The target was ribonuclease HII from Bacillota, an enzyme that cleaves RNA paired with DNA. The site on it combined a β-strand with neighbouring helices and loops, and the binder was a 65-residue miniprotein. All structures and all gains or losses in binding were computed, and none was checked by experiment.

Target sequence: MALRELKGEKLEQELVRLEGMKEYEKAHPDCEMICGLDEAGRGPLAGPVAAGAVILPKDCTLLHLNDSKKLSPARRDALYDEIREKAVAWSVGIVTAEEIDALNILQATYEAMRRAVAGLGVTPDLFLNDALIVPGLPEDKQIKIIKGDAKSVSIAAASIMAKVTRDRMMEEYDRVWPAYGFAKHKGYGTKQHYEAIRENGLCPIHRKTFLKTIH

Starting binder: MSDEEAFFDAEQGVFFRSRARRRRGSRSADSRFREFLLPLLVRELRAFGATDDDEIDAPLRRLRR

Co-folded model of the target and the binder:
Amino acid sequence: MALRELKGEKLEQELVRLEGMKEYEKAHPDCEMICGLDEAGRGPLAGPVAAGAVILPKDCTLLHLNDSKKLSPARRDALYDEIREKAVAWSVGIVTAEEIDALNILQATYEAMRRAVAGLGVTPDLFLNDALIVPGLPEDKQIKIIKGDAKSVSIAAASIMAKVTRDRMMEEYDRVWPAYGFAKHKGYGTKQHYEAIRENGLCPIHRKTFLKTIH
Amino acid sequence: MSDEEAFFDAEQGVFFRSRARRRRGSRSADSRFREFLLPLLVRELRAFGATDDDEIDAPLRRLRR
Repeated sequence: MALRELKGEKLEQELVRLEGMKEYEKAHPDCEMICGLDEAGRGPLAGPVAAGAVILPKDCTLLHLNDSKKLSPARRDALYDEIREKAVAWSVGIVTAEEIDALNILQATYEAMRRAVAGLGVTPDLFLNDALIVPGLPEDKQIKIIKGDAKSVSIAAASIMAKVTRDRMMEEYDRVWPAYGFAKHKGYGTKQHYEAIRENGLCPIHRKTFLKTIH
Repeated sequence: MSDEEAFFDAEQGVFFRSRARRRRGSRSADSRFREFLLPLLVRELRAFGATDDDEIDAPLRRLRR
């Protein structure tokens, strides 16, 4: 896996792009600890929903940082390691398939986010959230940003923490239950996944409430 | 405080890093990551209805190999 270093004009262009992704953070200079929040895995038929919470240093530069879905797997892995190294604090909250069935996917997503925030070990001054306001966190400290993982370095970092962690969990679950293709589809409802369910039934990490019409 | 890597708190459902961490999780298939998943896997198995130690041990062995 080879990642190219940025040099010259390309580095300068990237630094300008990243500075543009700090607009929301810079609008709140009085907030020392700004936490980005984002989730991964609301749609799959199997596996957890994960939420990332990340507090970055104010002078932090994470080259190539972007919406996790726009990054190659190799770039996401490299940024995942870099975020873990450079963040003031980070956490990933996990809500299992069994818990999703007991709650519902929206409440489970909120719970994953609350768990992520609780795991930071510090109290943020401000939350920058991708598209959601989370009940149980201070309402007056939350800013909802539509497509926030493309617009905020904090949310982008959170999206990477959630996505990479969840993807790795699904890769490991593929080792436990290899018949379903979890390493490839990450639990999403592909043709392969539905066919495997028909042939083998459900396994422990299937979200049974998502699958009631299949039985 | 001692330096720590990522933790999984099965009761809380949380992965997090100690404030003083100095070592990176360098690979996507980190064997330490698998060890942190073991309590979560046991929880999912029991919620699904696994009650026998053999029903728990076989999936755990597959995760560990």

Below, residues numbered up to 65 belong to the binder and all higher numbers to the target. In the starting model, the binder's second strand lay along the target strand V88–I94. Its first helix ran from M169 and E172 to the loop at L202–I205, and its second helix met R175 and V176.

Round 1 combined R17→E in the strand with R21→Q in a loop, and predicted affinity was essentially unchanged. R17 had hydrogen-bonded to the backbone of R84 and A87. Glutamate instead formed a salt bridge with R84 and still lay against W90, so one polar contact may have offset the others. Position 21 made no lasting contact in either form, and the starting design was retained.

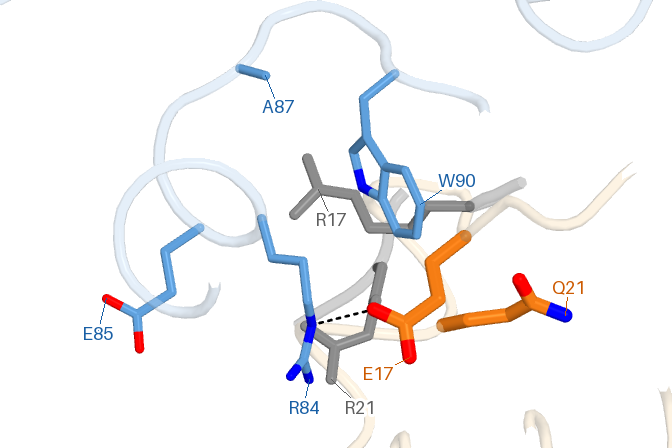
R17→E and R21→Q with target R84, E85, A87 and W90; old side chains are gray, new ones orange and target residues blue. Dashes in these pictures mark polar contacts in a single prediction; only those that persist from model to model count as bonds in the text.

In round 2, E5→N and F15→I together raised predicted affinity. F15 had rested on I94 and T165, whereas isoleucine rested on W90 and kept the backbone bonds to S91 and V92. R17 gained a backbone pairing with W90, while the loop residue N5 only grazed R84 and W90. Isoleucine favors β-strands and may have improved the pairing, although neither mutation was tested alone. Both were carried forward in the new best design so far.

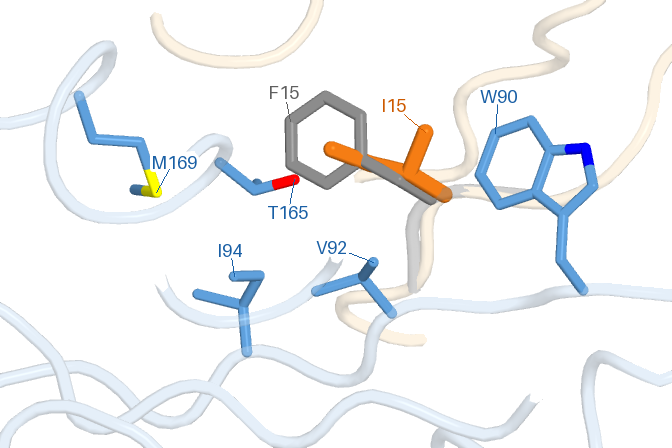
F15→I with target W90, V92, I94, T165 and M169.

With R17→V in round 3, predicted affinity fell sharply. Valine still touched and hydrogen-bonded to W90, but the bond to A87 disappeared, the binder shifted, and A6 and F16 lost contacts along the target strand. A short, branched hydrophobic side chain apparently fitted this end of the pairing poorly.

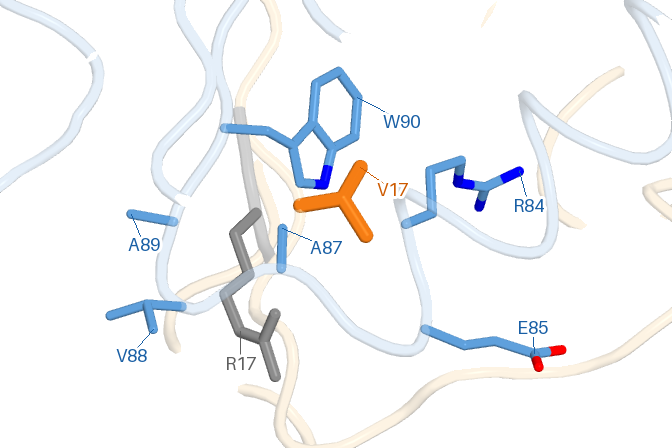
R17→V with target R84, E85, A87, V88, A89 and W90.

Round 4 introduced L40→Y in the first helix and gave a much poorer predicted binder. Leucine had lain against T96. Tyrosine reached I94 as well, but F16 lost its contact with S91. The larger ring may have disturbed the seating of the helix beside the strand, though the contacts did not explain so large a drop.

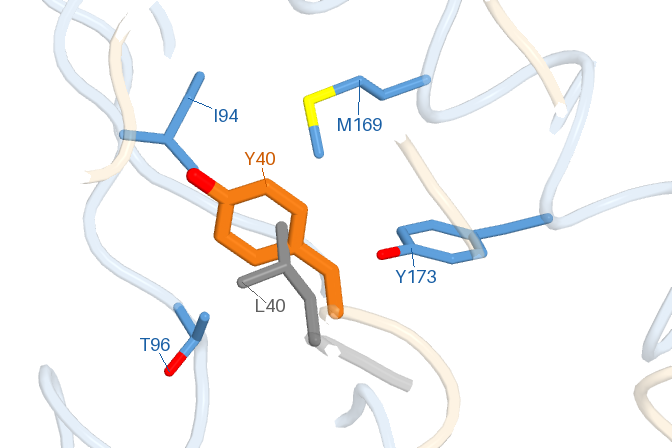
L40→Y with target I94, T96, M169 and Y173.

Predicted affinity was lower for R17→L with R64→L in round 5. L17 only brushed W90 and lacked arginine's hydrogen bonds to A87 and W90. Position 64, in the second helix, remained marginal to R175. The weakened strand pairing was the likelier cause, consistent with the valine result.

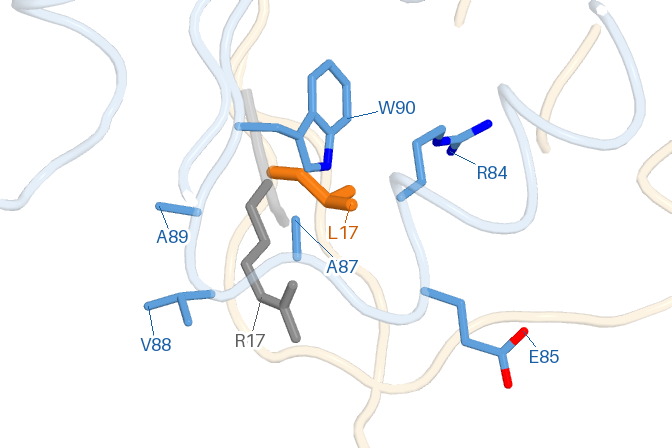
R17→L with target R84, E85, A87, V88, A89 and W90.

Round 6 paired F16→Y with R65→Y and left predicted affinity about level, so neither was adopted. Y16 covered S91 and G119 as phenylalanine had, suggesting that the ring mattered and the hydroxyl added little. The terminal residue bonded to R175 through its backbone, which tyrosine could do as well as arginine.

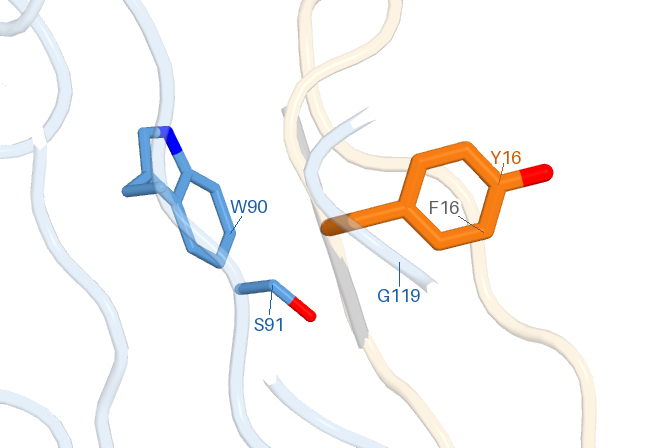
F16→Y with target W90, S91 and G119.

G13→Y and F36→L, in round 7, made a poorer predicted binder. Y13 preserved the backbone pairing with I94 but added no contact through its ring. In the first helix, leucine lost the light touch F36 had made on I94, and L40 came away from T96. Either mutation could have loosened the fit around I94.

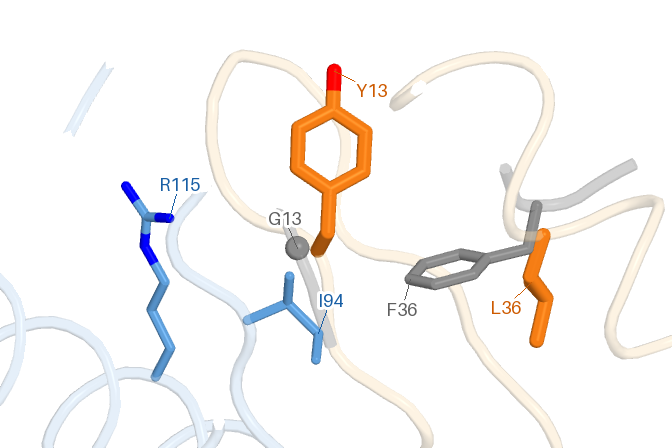
G13→Y and F36→L with target I94 and R115.

Round 8 tested F16→D alone, and predicted affinity fell. Aspartate still met S91 but no longer reached G119. A glycine leaves room for a flat ring to lie close to the backbone, and a short, charged side chain probably could not fill that space. New salt bridges from R43 to E98 and E99 did not make up the loss.

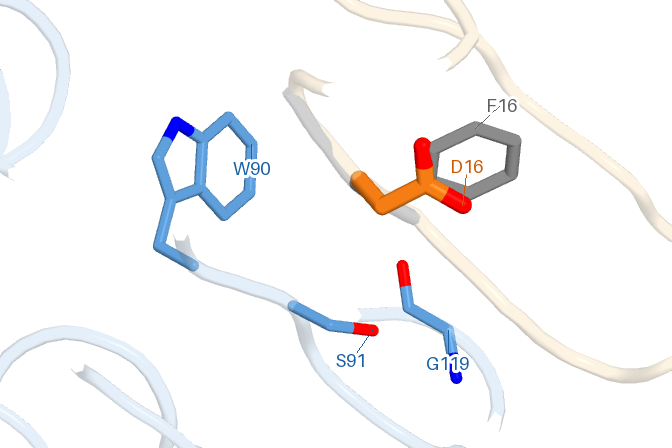
F16→D with target W90, S91 and G119.

In round 9, F16→L with R64→Q also lowered predicted affinity. Leucine merely skimmed W90 and S91 and lost G119, and R17 lost its backbone pairing with W90. Position 64 again stayed at the edge of the interface. Together with the tyrosine and aspartate variants, this suggested that position 16 needed an aromatic ring and that hydrophobicity alone was insufficient.

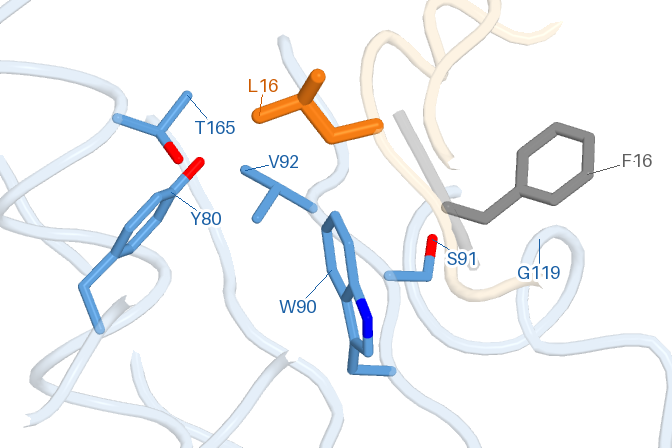
F16→L with target Y80, W90, S91, V92, G119 and T165.

M1→Y and R34→E followed in round 10, and predicted affinity dropped steeply. R34, in the first helix, had lain against E172 and formed a salt bridge with it, despite the nearby positive charge of R175. Glutamate broke the bridge and probably repelled E172. The first residue lost only faint contacts with R84 and R168, making the charge reversal the more plausible cause.

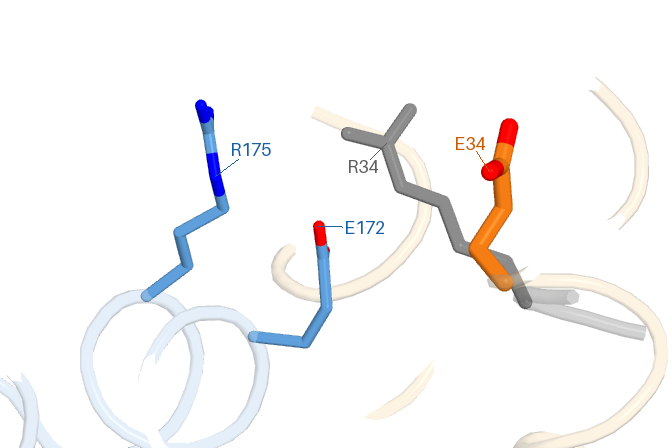
R34→E with target E172 and R175.

Round 11 made the single mutation R17→G, and predicted affinity rose. Glycine gave up the side-chain contacts with A87 and W90 but kept the backbone pairing with W90. Although I15 lost its bond to S91, S18 now settled on A89 and R19 paired with the backbone of V88. Removing the side chain apparently let the two strands run together for longer. This variant became the best design so far.

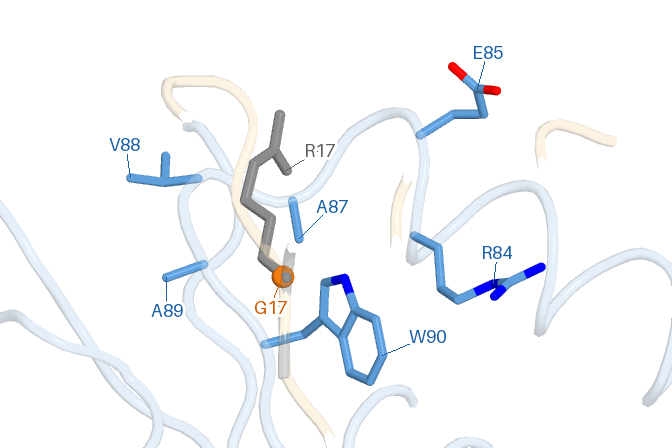
R17→G with target R84, E85, A87, V88, A89 and W90.

For V14→Y with L45→I in round 12, predicted affinity was lower. Where valine had made only glancing contacts, Y14 lay against R115, A118 and G119, and I45 added W177 to its contact with P204. However, the R19–V88 pairing was lost, as were the contacts of E44 with I205 and L63 with E172. The local gains seemed to come at the expense of the wider fit.

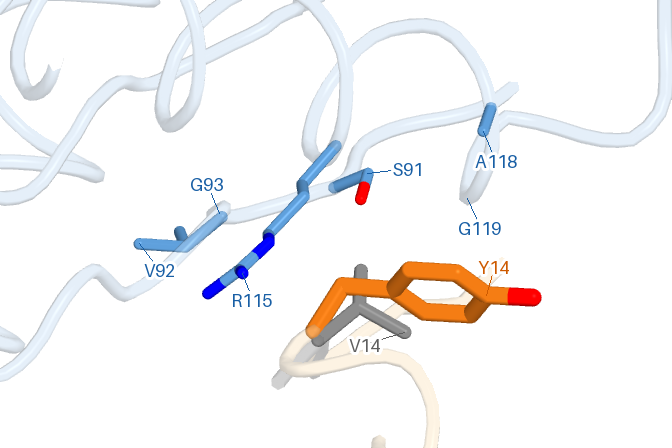
V14→Y with target S91, V92, G93, R115, A118 and G119.

Round 13 changed two residues of the first helix, R34→F and E44→L, and produced a far poorer predicted binder. F34 had no stable contact, so the E172 salt bridge was gone. E44 had sat against T96, A97 and I205 and hydrogen-bonded to the backbone of A97 and E98. Leucine could not accept those bonds and touched the area only loosely. Two polar anchors were removed at once, and their shares of the loss could not be separated.

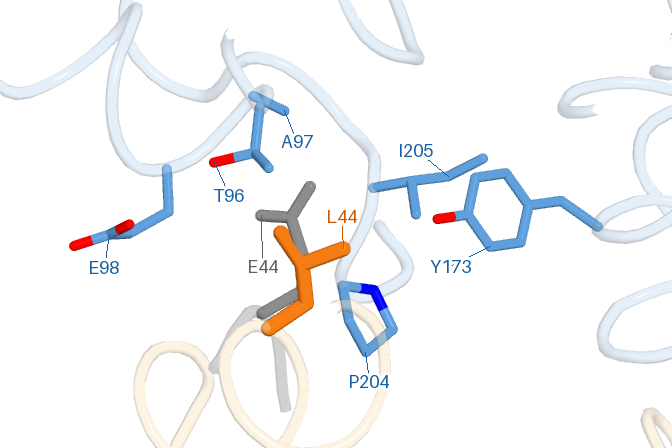
E44→L with target T96, A97, E98, Y173, P204 and I205.

Predicted affinity fell with G17→F and R65→Q in round 14. Phenylalanine lay on W90 and kept the backbone pairing there, but the S18–A89 and R19–V88 contacts disappeared. Q65 retained the backbone bond to R175. This supported the inference that an extended strand pairing was worth more than side-chain bulk at position 17.

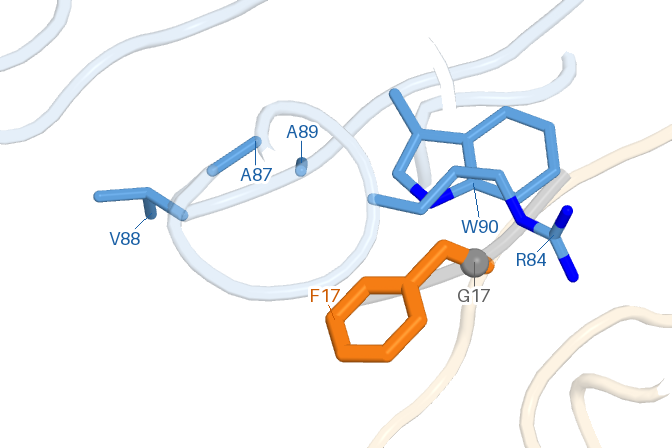
G17→F with target R84, A87, V88, A89 and W90.

In round 15, E44→P with L63→K sent predicted affinity far lower. The variant could not be placed reliably on the target, so its contacts were unknown. Proline would remove the hydrogen bonds of E44 and could distort the first helix. Lysine would put a charge where L63, in the second helix, had lain against E172 and V176. Either could have contributed.

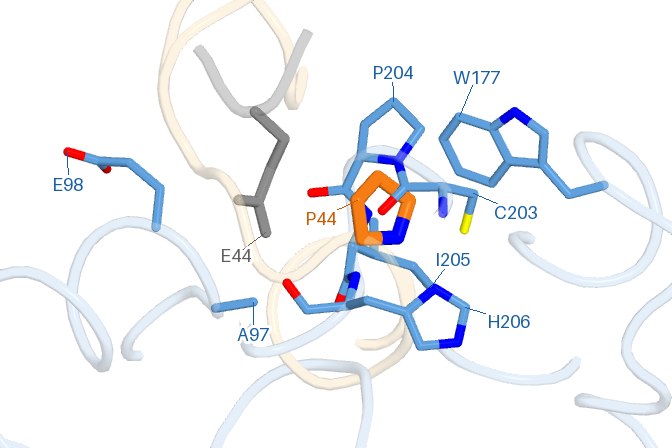
E44→P, laid onto the earlier design's pose, with target A97, E98, W177, C203, P204, I205 and H206.

N5→F, in round 16, made little difference to predicted affinity and was not kept. Asparagine had only grazed W90, whereas phenylalanine rested on R84 and E85. A ring on these charged residues at the rim of the site evidently offered little net benefit.

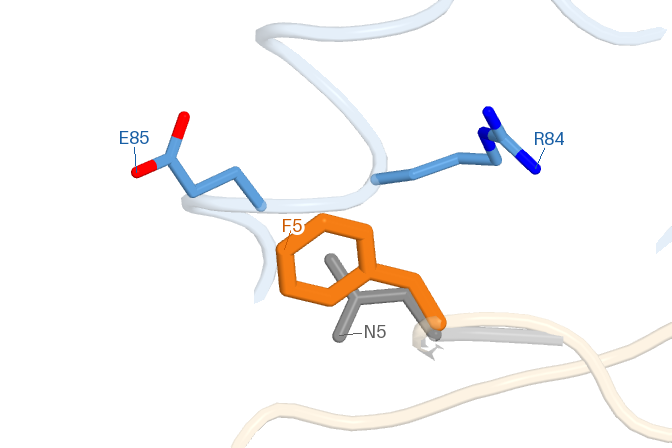
N5→F with target R84 and E85.

Round 17 combined F33→Y with L63→P, and predicted affinity was much lower. F33, in the first helix, had nestled against R168, M169 and E172, but tyrosine kept only a faint contact with E172. Proline lost the hold of L63 on E172 and V176, and the R34 salt bridge and the backbone bonds to R175 also vanished. A poorly accommodated hydroxyl, a disrupted second helix or both may have detached this side of the binder.

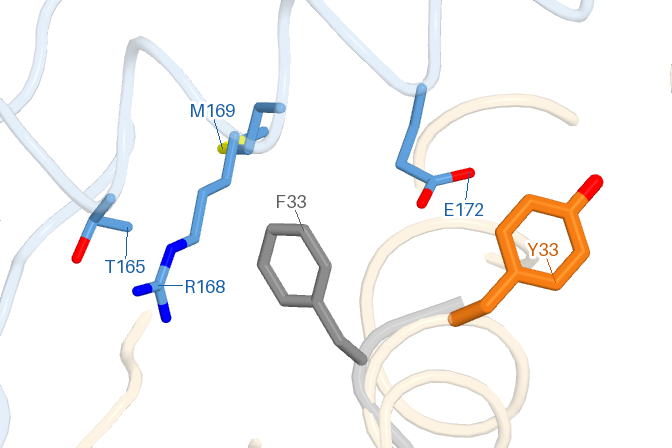
F33→Y with target T165, R168, M169 and E172.

The best design overall came from round 11 and carried E5→N, F15→I and R17→G. Its predicted affinity was far higher than that of the starting design, and its interface was modelled with confidence.

Final binder: MSDENAFFDAEQGVIFGSRARRRRGSRSADSRFREFLLPLLVRELRAFGATDDDEIDAPLRRLRR

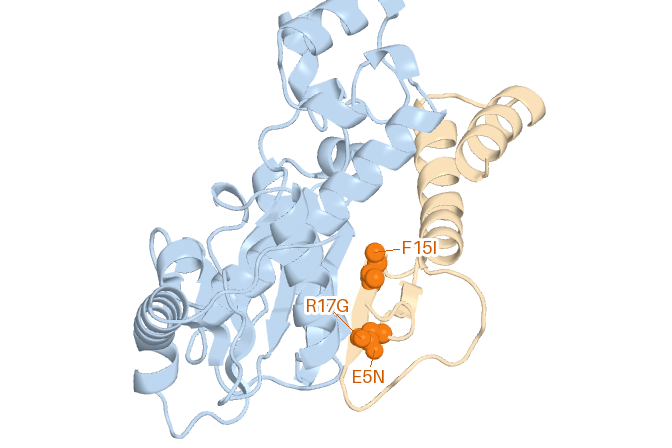
The whole final complex, with the target in pale blue, the binder in pale orange and side chains that differ from the start as orange spheres.

Overall, the predictions favored a long backbone pairing with the target strand, joining binder G13, I15, G17 and R19 to I94, V92, W90 and V88. They favored glycine at position 17 and an aromatic ring at 16 over S91 and G119. Isoleucine at 15, against W90, was favored in combination with N5.

In the helices, the favored models kept F33 against M169, a positive R34 paired with E172, a compact L40 on T96, the carboxylate of E44 at the backbone of A97 and E98, and L63 on V176. Most of these preferences came from paired mutations and were therefore less certain. L37, L41 and F48 supplied hydrophobic contacts at M169, W177 and the P204 loop but were never varied. The predictions argued against hydrophobic side chains at 17, non-aromatic ones at 16, tyrosine at 40, removal of the polar anchors at 34 and 44, and proline in the contacting helices.